Side-chain replacements in a minibinder against the glutaredoxin-like protein of Oenococcus oeni

Target sequence: MLIKVYTDQSIQSVATKKCLSNHHVDFKEIKAIGNKKVFDYLRKVKAKMLPYVETENDSWSGYRPDRLRKMIENKS

Starting binder, 73 residues: SKESIERFDRYLPVMVRMLENYAKKKRRGESVLSEAELLSAFRRAAIENGLSEKEIKKYMSVFEEMIDSAKKQ

The site comprises a largely helical stretch of the target from Q9 to H24, together with target Y63 and P65. Binder helices 1 and 3 lie against it. All structures and outcomes here are computed, not measured. Each trial modifies the template, the best design so far, and its replacements carry forward only if it improves on that design. Residues belong to the binder unless marked as the target's.

Trial 1 makes E65D in helix 3, where the glutamate rests on target V14 and forms a salt bridge with target K18. The variant is predicted to bind far less tightly than the template. Aspartate keeps the bridge but loses the valine contact, suggesting that reach matters as well as charge.

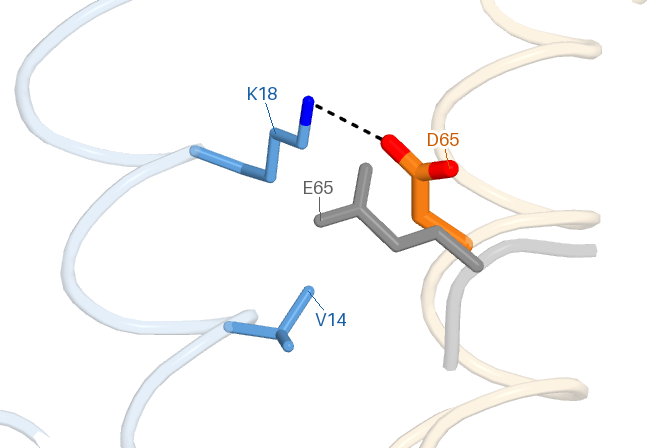
E65D beside target V14 and K18, with the old side chain gray, the new one orange and target residues blue. In every panel, a dashed line is a polar contact in that particular model; a bond that most other predictions lack is treated as absent in the text.

Trial 2 makes S69A in helix 3, where the serine hydrogen-bonds to the backbone of target Q9, S10 and I11. Modelled engagement intensifies, and the variant becomes the template. Alanine sits against target S10 and I11, while Q73 gains contacts with both, including a backbone hydrogen bond. A small nonpolar group probably lets this end of the helix settle better.

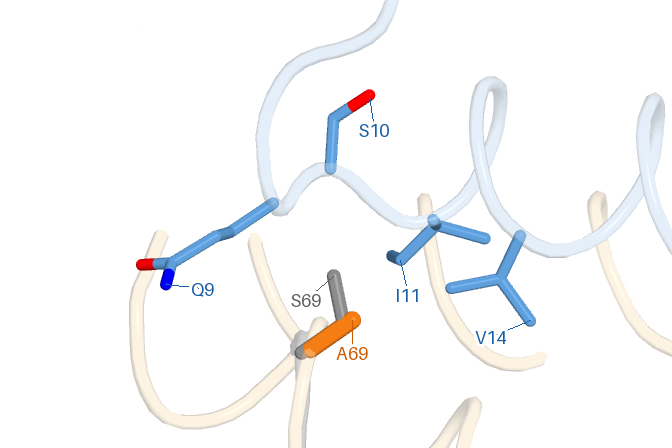
S69A with target Q9, S10, I11 and V14.

Trial 3 pairs V16L in helix 1 with M66S in helix 3. V16 touches target I11 and Y63, and M66 touches target V14. The pair appears to compromise predicted binding severely, and no reliable arrangement emerges. Leucine may crowd the site, or serine may leave nonpolar surface uncovered.

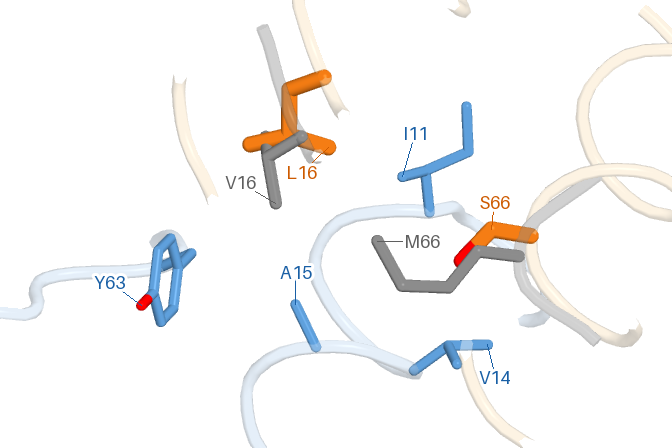
V16L and M66S with target I11, V14, A15 and Y63.

Trial 4 makes I5Q in helix 1, where the isoleucine leans on target H23. The variant is expected to lose affinity. Glutamine keeps that contact and hydrogen-bonds to the backbone of target N22, but A69 leaves target S10. The new bond may not repay a shift in packing.

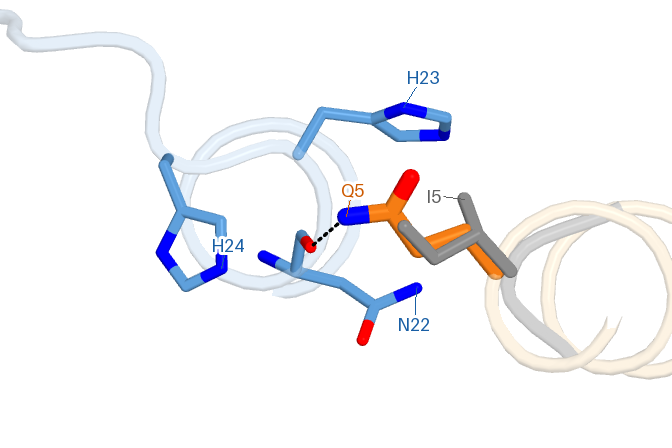
I5Q with target N22, H23 and H24.

Trial 5 makes L12M in helix 1, where the leucine nestles against target A15, C19 and Y63. The swap is predicted to leave a weaker binder. Methionine misses target C19, and several other contacts rearrange. Branched leucine probably fits this hydrophobic patch better.

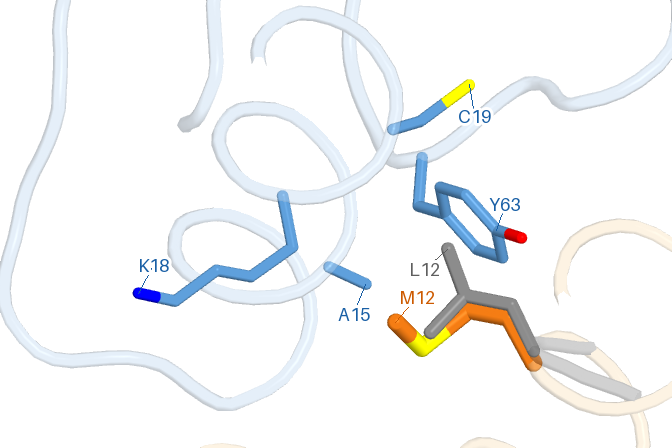
L12M with target A15, K18, C19 and Y63.

Trial 6 combines E65D, A69N and K72Q in helix 3. E65 meets target V14 and K18, A69 meets target S10 and I11, and K72 grazes target Q9. The set appears to disfavor modelled binding strongly, and the binder cannot be placed with confidence. E65D, already costly alone, is a likely contributor.

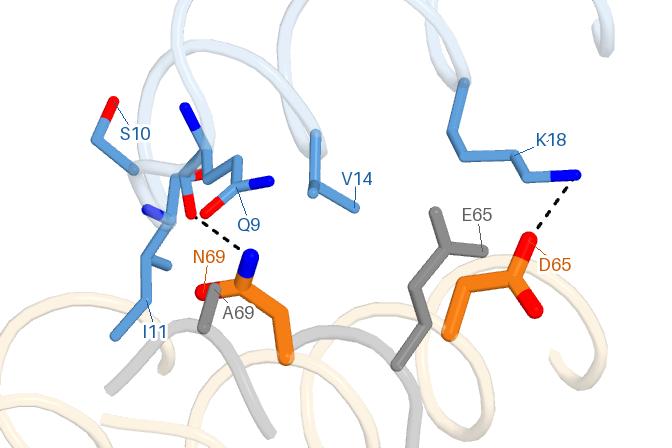
A69N and E65D with target Q9, S10, I11, V14 and K18.

Trial 7 combines I5Q with A23V in helix 1. I5 touches target H23, while A23 has no lasting contact. The variant is predicted to bind more tightly and becomes the template. Q5 lies against target N22 and H23, both Q5 and D9 hydrogen-bond to target N22, and V23 brushes target I11. Comparison with trial 4 credits A23V in this background, though so light a contact hardly explains the gain.

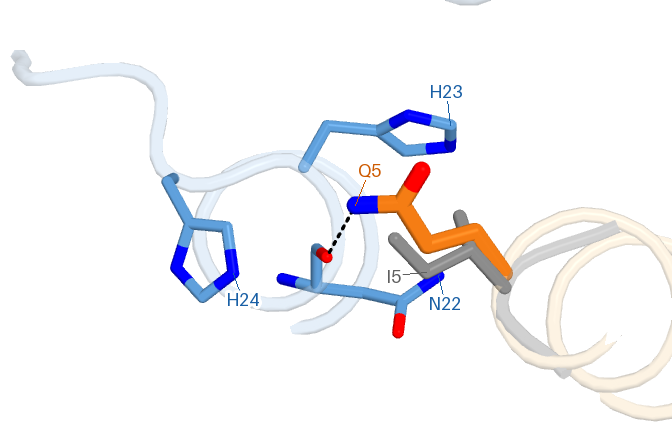
I5Q with target N22, H23 and H24.

Trial 8 makes A45K and A46I in helix 2, off the interface, and M66L, where methionine touches target V14. Computed engagement strengthens, and all three enter the template. L66 spans target I11, V14 and A15, although L19 leaves target I11 and E65 leaves target V14. Broader nonpolar coverage may help, but an effect through helix 2 cannot be separated from it.

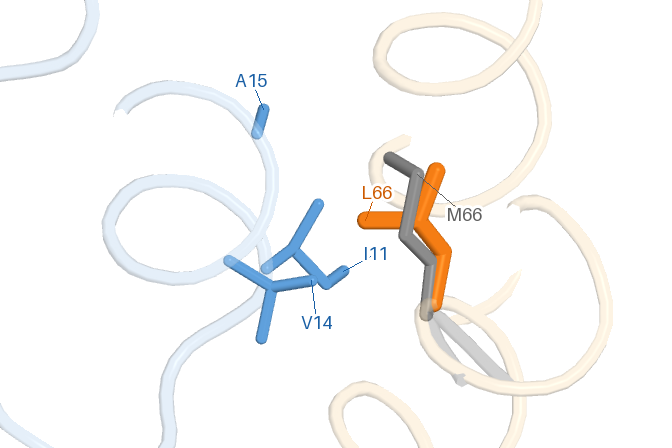
M66L with target I11, V14 and A15.

Trial 9 combines L12E, K58Y and K72Q. L12 covers target A15, C19 and Y63, K58 in helix 3 hydrogen-bonds to target N22, and K72 rests on target Q9. The set appears to impair predicted binding greatly, leaving no dependable complex. A charge on the hydrophobic patch is one plausible cause.

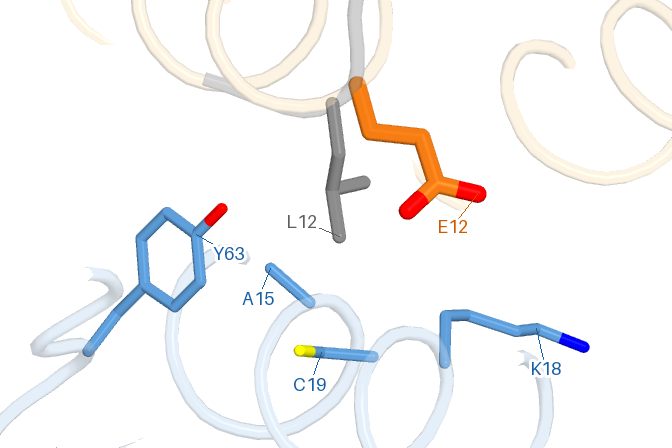
L12E, laid onto the earlier design's pose, with target A15, K18, C19 and Y63.

Trial 10 makes L12K alone, at the same patch. The variant is expected to lose much of its affinity. The binder adopts a different pose, with K12 hydrogen-bonded to the backbone of target Y63 and near the like charge of target R64. The patch probably offers too little to compensate for burying a charge.

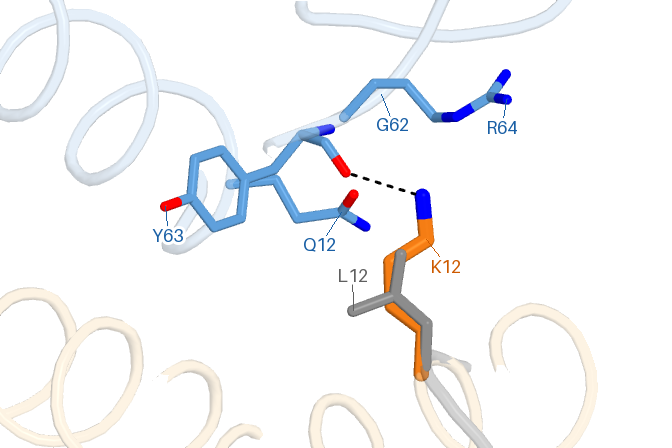
L12K, with the old binder laid onto the new pose, beside target Q12, G62, Y63 and R64.

Trial 11 pairs V16N with L66Y. V16 contacts target I11 and Y63, and L66 contacts target I11, V14 and A15. The swaps are predicted to leave a much weaker binder, with no trustworthy placement. Asparagine may be too polar for this surface, or tyrosine too large.

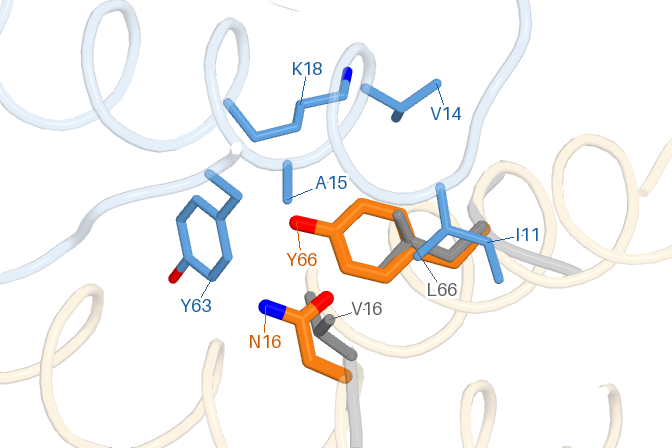
L66Y and V16N, laid onto the earlier design's pose, with target I11, V14, A15 and Y63.

Trial 12 makes L51A in a loop and E64K in helix 3, neither in steady contact with the target. The pair appears neutral for computed binding. The new residues also stay off the interface, which probably explains the tolerance.

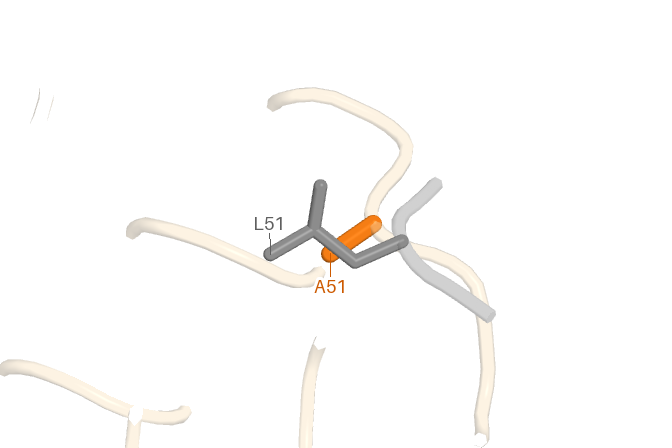
L51A, with no target residue close enough to draw.

Trial 13 combines F8Y, V23W and A69H. F8 in helix 1 lies on target K18 and N22, V23 skims target I11, and A69 meets target S10 and I11. The variant is predicted to bind far less tightly. Y8 keeps both contacts, W23 makes none, and H69 shifts to target V14 and the backbone of target Q9. D9 and K58 lose their hydrogen bonds to target N22, and L66 leaves target I11. Added bulk may unseat the helices.

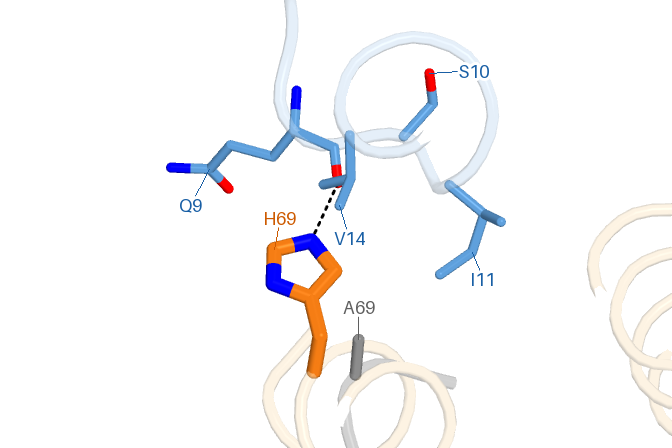
A69H, with the old binder laid onto the new pose, beside target Q9, S10, I11 and V14.

Trial 14 pairs F8L, at the contact with target K18 and N22, with V23W, near target I11. Modelled engagement wanes sharply. L8 and V62 both lose target K18, W23 finds no partner, and the D9 and L66 losses of trial 13 recur. The shared tryptophan is therefore suspect, though removing the aromatic ring at 8 may also matter.

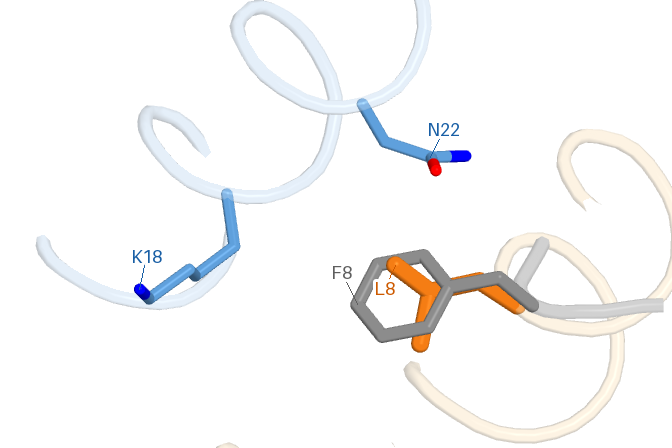
F8L with target K18 and N22.

Trial 15 makes L39K in helix 2, where the leucine has no stable target contact. The replacement appears neutral in the prediction. E20 gains a contact with target I11, but K39 stays off the interface, where its charge probably matters little.

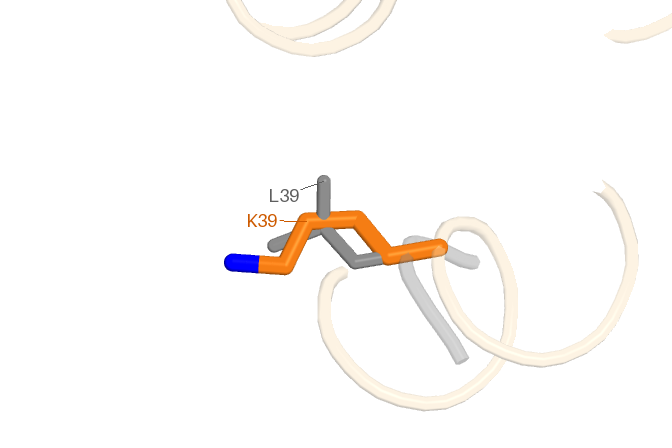
L39K, with no target residue close enough to draw.

Trial 16 combines Y11Q in helix 1, E48K in helix 2 and L51A in a loop, all outside the interface. The variant is expected to keep about the template's affinity. L12 picks up target K18, but the new residues engage nothing on the target, consistent with the small effect.

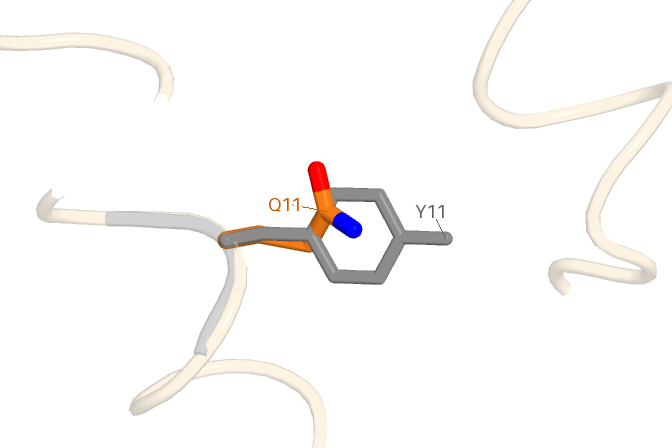
Y11Q, with no target residue close enough to draw.

Trial 17 combines F8S, K72S and Q73V. F8 touches target K18 and N22, K72 touches target Q9, and the terminal Q73 holds target S10 and I11. The swaps are predicted to leave a far weaker binder. In an altered pose, S8 meets target P65 and D66, S72 grazes target V14 and K18, and V73 lies on target I11 and V14. Losing anchors at both ends of the site may allow the shift.

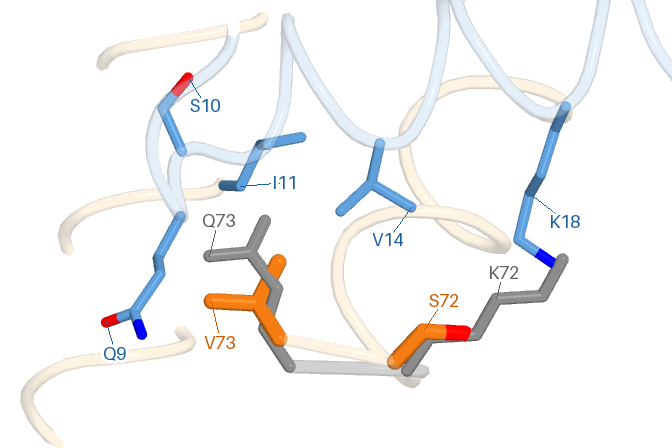
Q73V and K72S, with the old binder laid onto the new pose, beside target Q9, S10, I11, V14 and K18.

Trial 18 makes S34T at a loop position that does not engage the target. On its own, it appears neutral for modelled binding. Threonine makes no steady contact either, and its similar chemistry probably disturbs little.

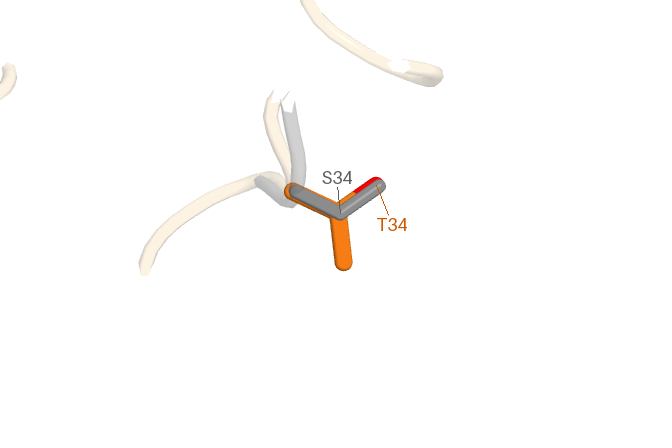
S34T, with no target residue close enough to draw.

Trial 19 combines K58R, L66M and A70G in helix 3. K58 hydrogen-bonds to target N22, L66 covers target I11, V14 and A15, and A70 touches target I11. The variant is predicted to bind about as tightly as the template. R58 and M66 preserve their predecessors' contacts, while G70 only skims target I11 and E20 loses its hydrogen bond to target Q12. Extra packing by L12, P13 and E65 may offset these losses.

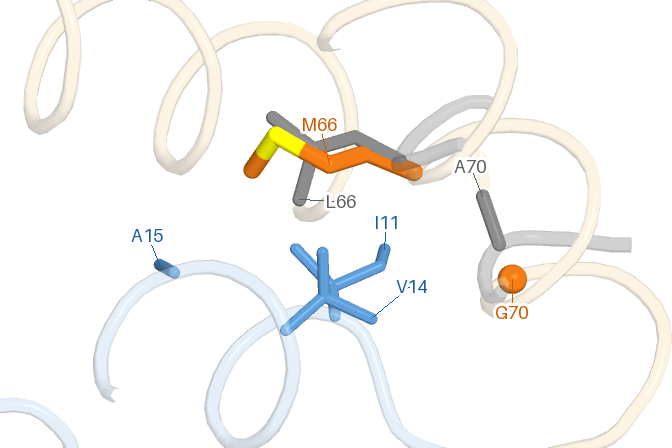
L66M and A70G with target I11, V14 and A15.

The best design comes from trial 8 and carries I5Q, A23V, A45K, A46I, M66L and S69A. Its interface is confidently modelled, and its predicted binding is far better than that of the start.

Final sequence: SKESQERFDRYLPVMVRMLENYVKKKRRGESVLSEAELLSAFRRKIIENGLSEKEIKKYMSVFEELIDAAKKQ

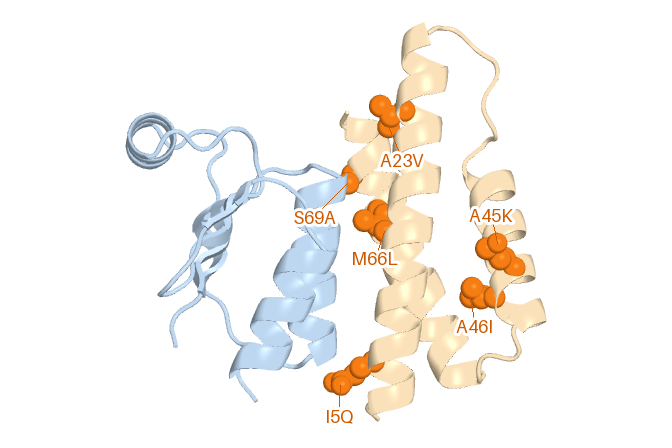
The final complex, with the target pale blue, the binder pale orange and side chains that differ from the start as orange spheres.

The predictions favor a nonpolar center of moderate size: leucine at 12 against target A15, C19 and Y63, valine at 16 against target I11 and Y63, leucine or perhaps methionine at 66 over target I11, V14 and A15, and alanine at 69 beside target S10 and I11. Around it they favor phenylalanine at 8 and glutamate at 65 against target K18, with hydrogen bonds to target N22 from D9, from a basic residue at 58, and from Q5 when V23 accompanies it. Single replacements argue against methionine or lysine at 12 and aspartate at 65. Combined replacements caution, less directly, against shrinking 8, placing polar groups at 12, 16 or 66, and putting bulky ones at 23, 66 or 69. The tested positions off the interface mostly tolerate change.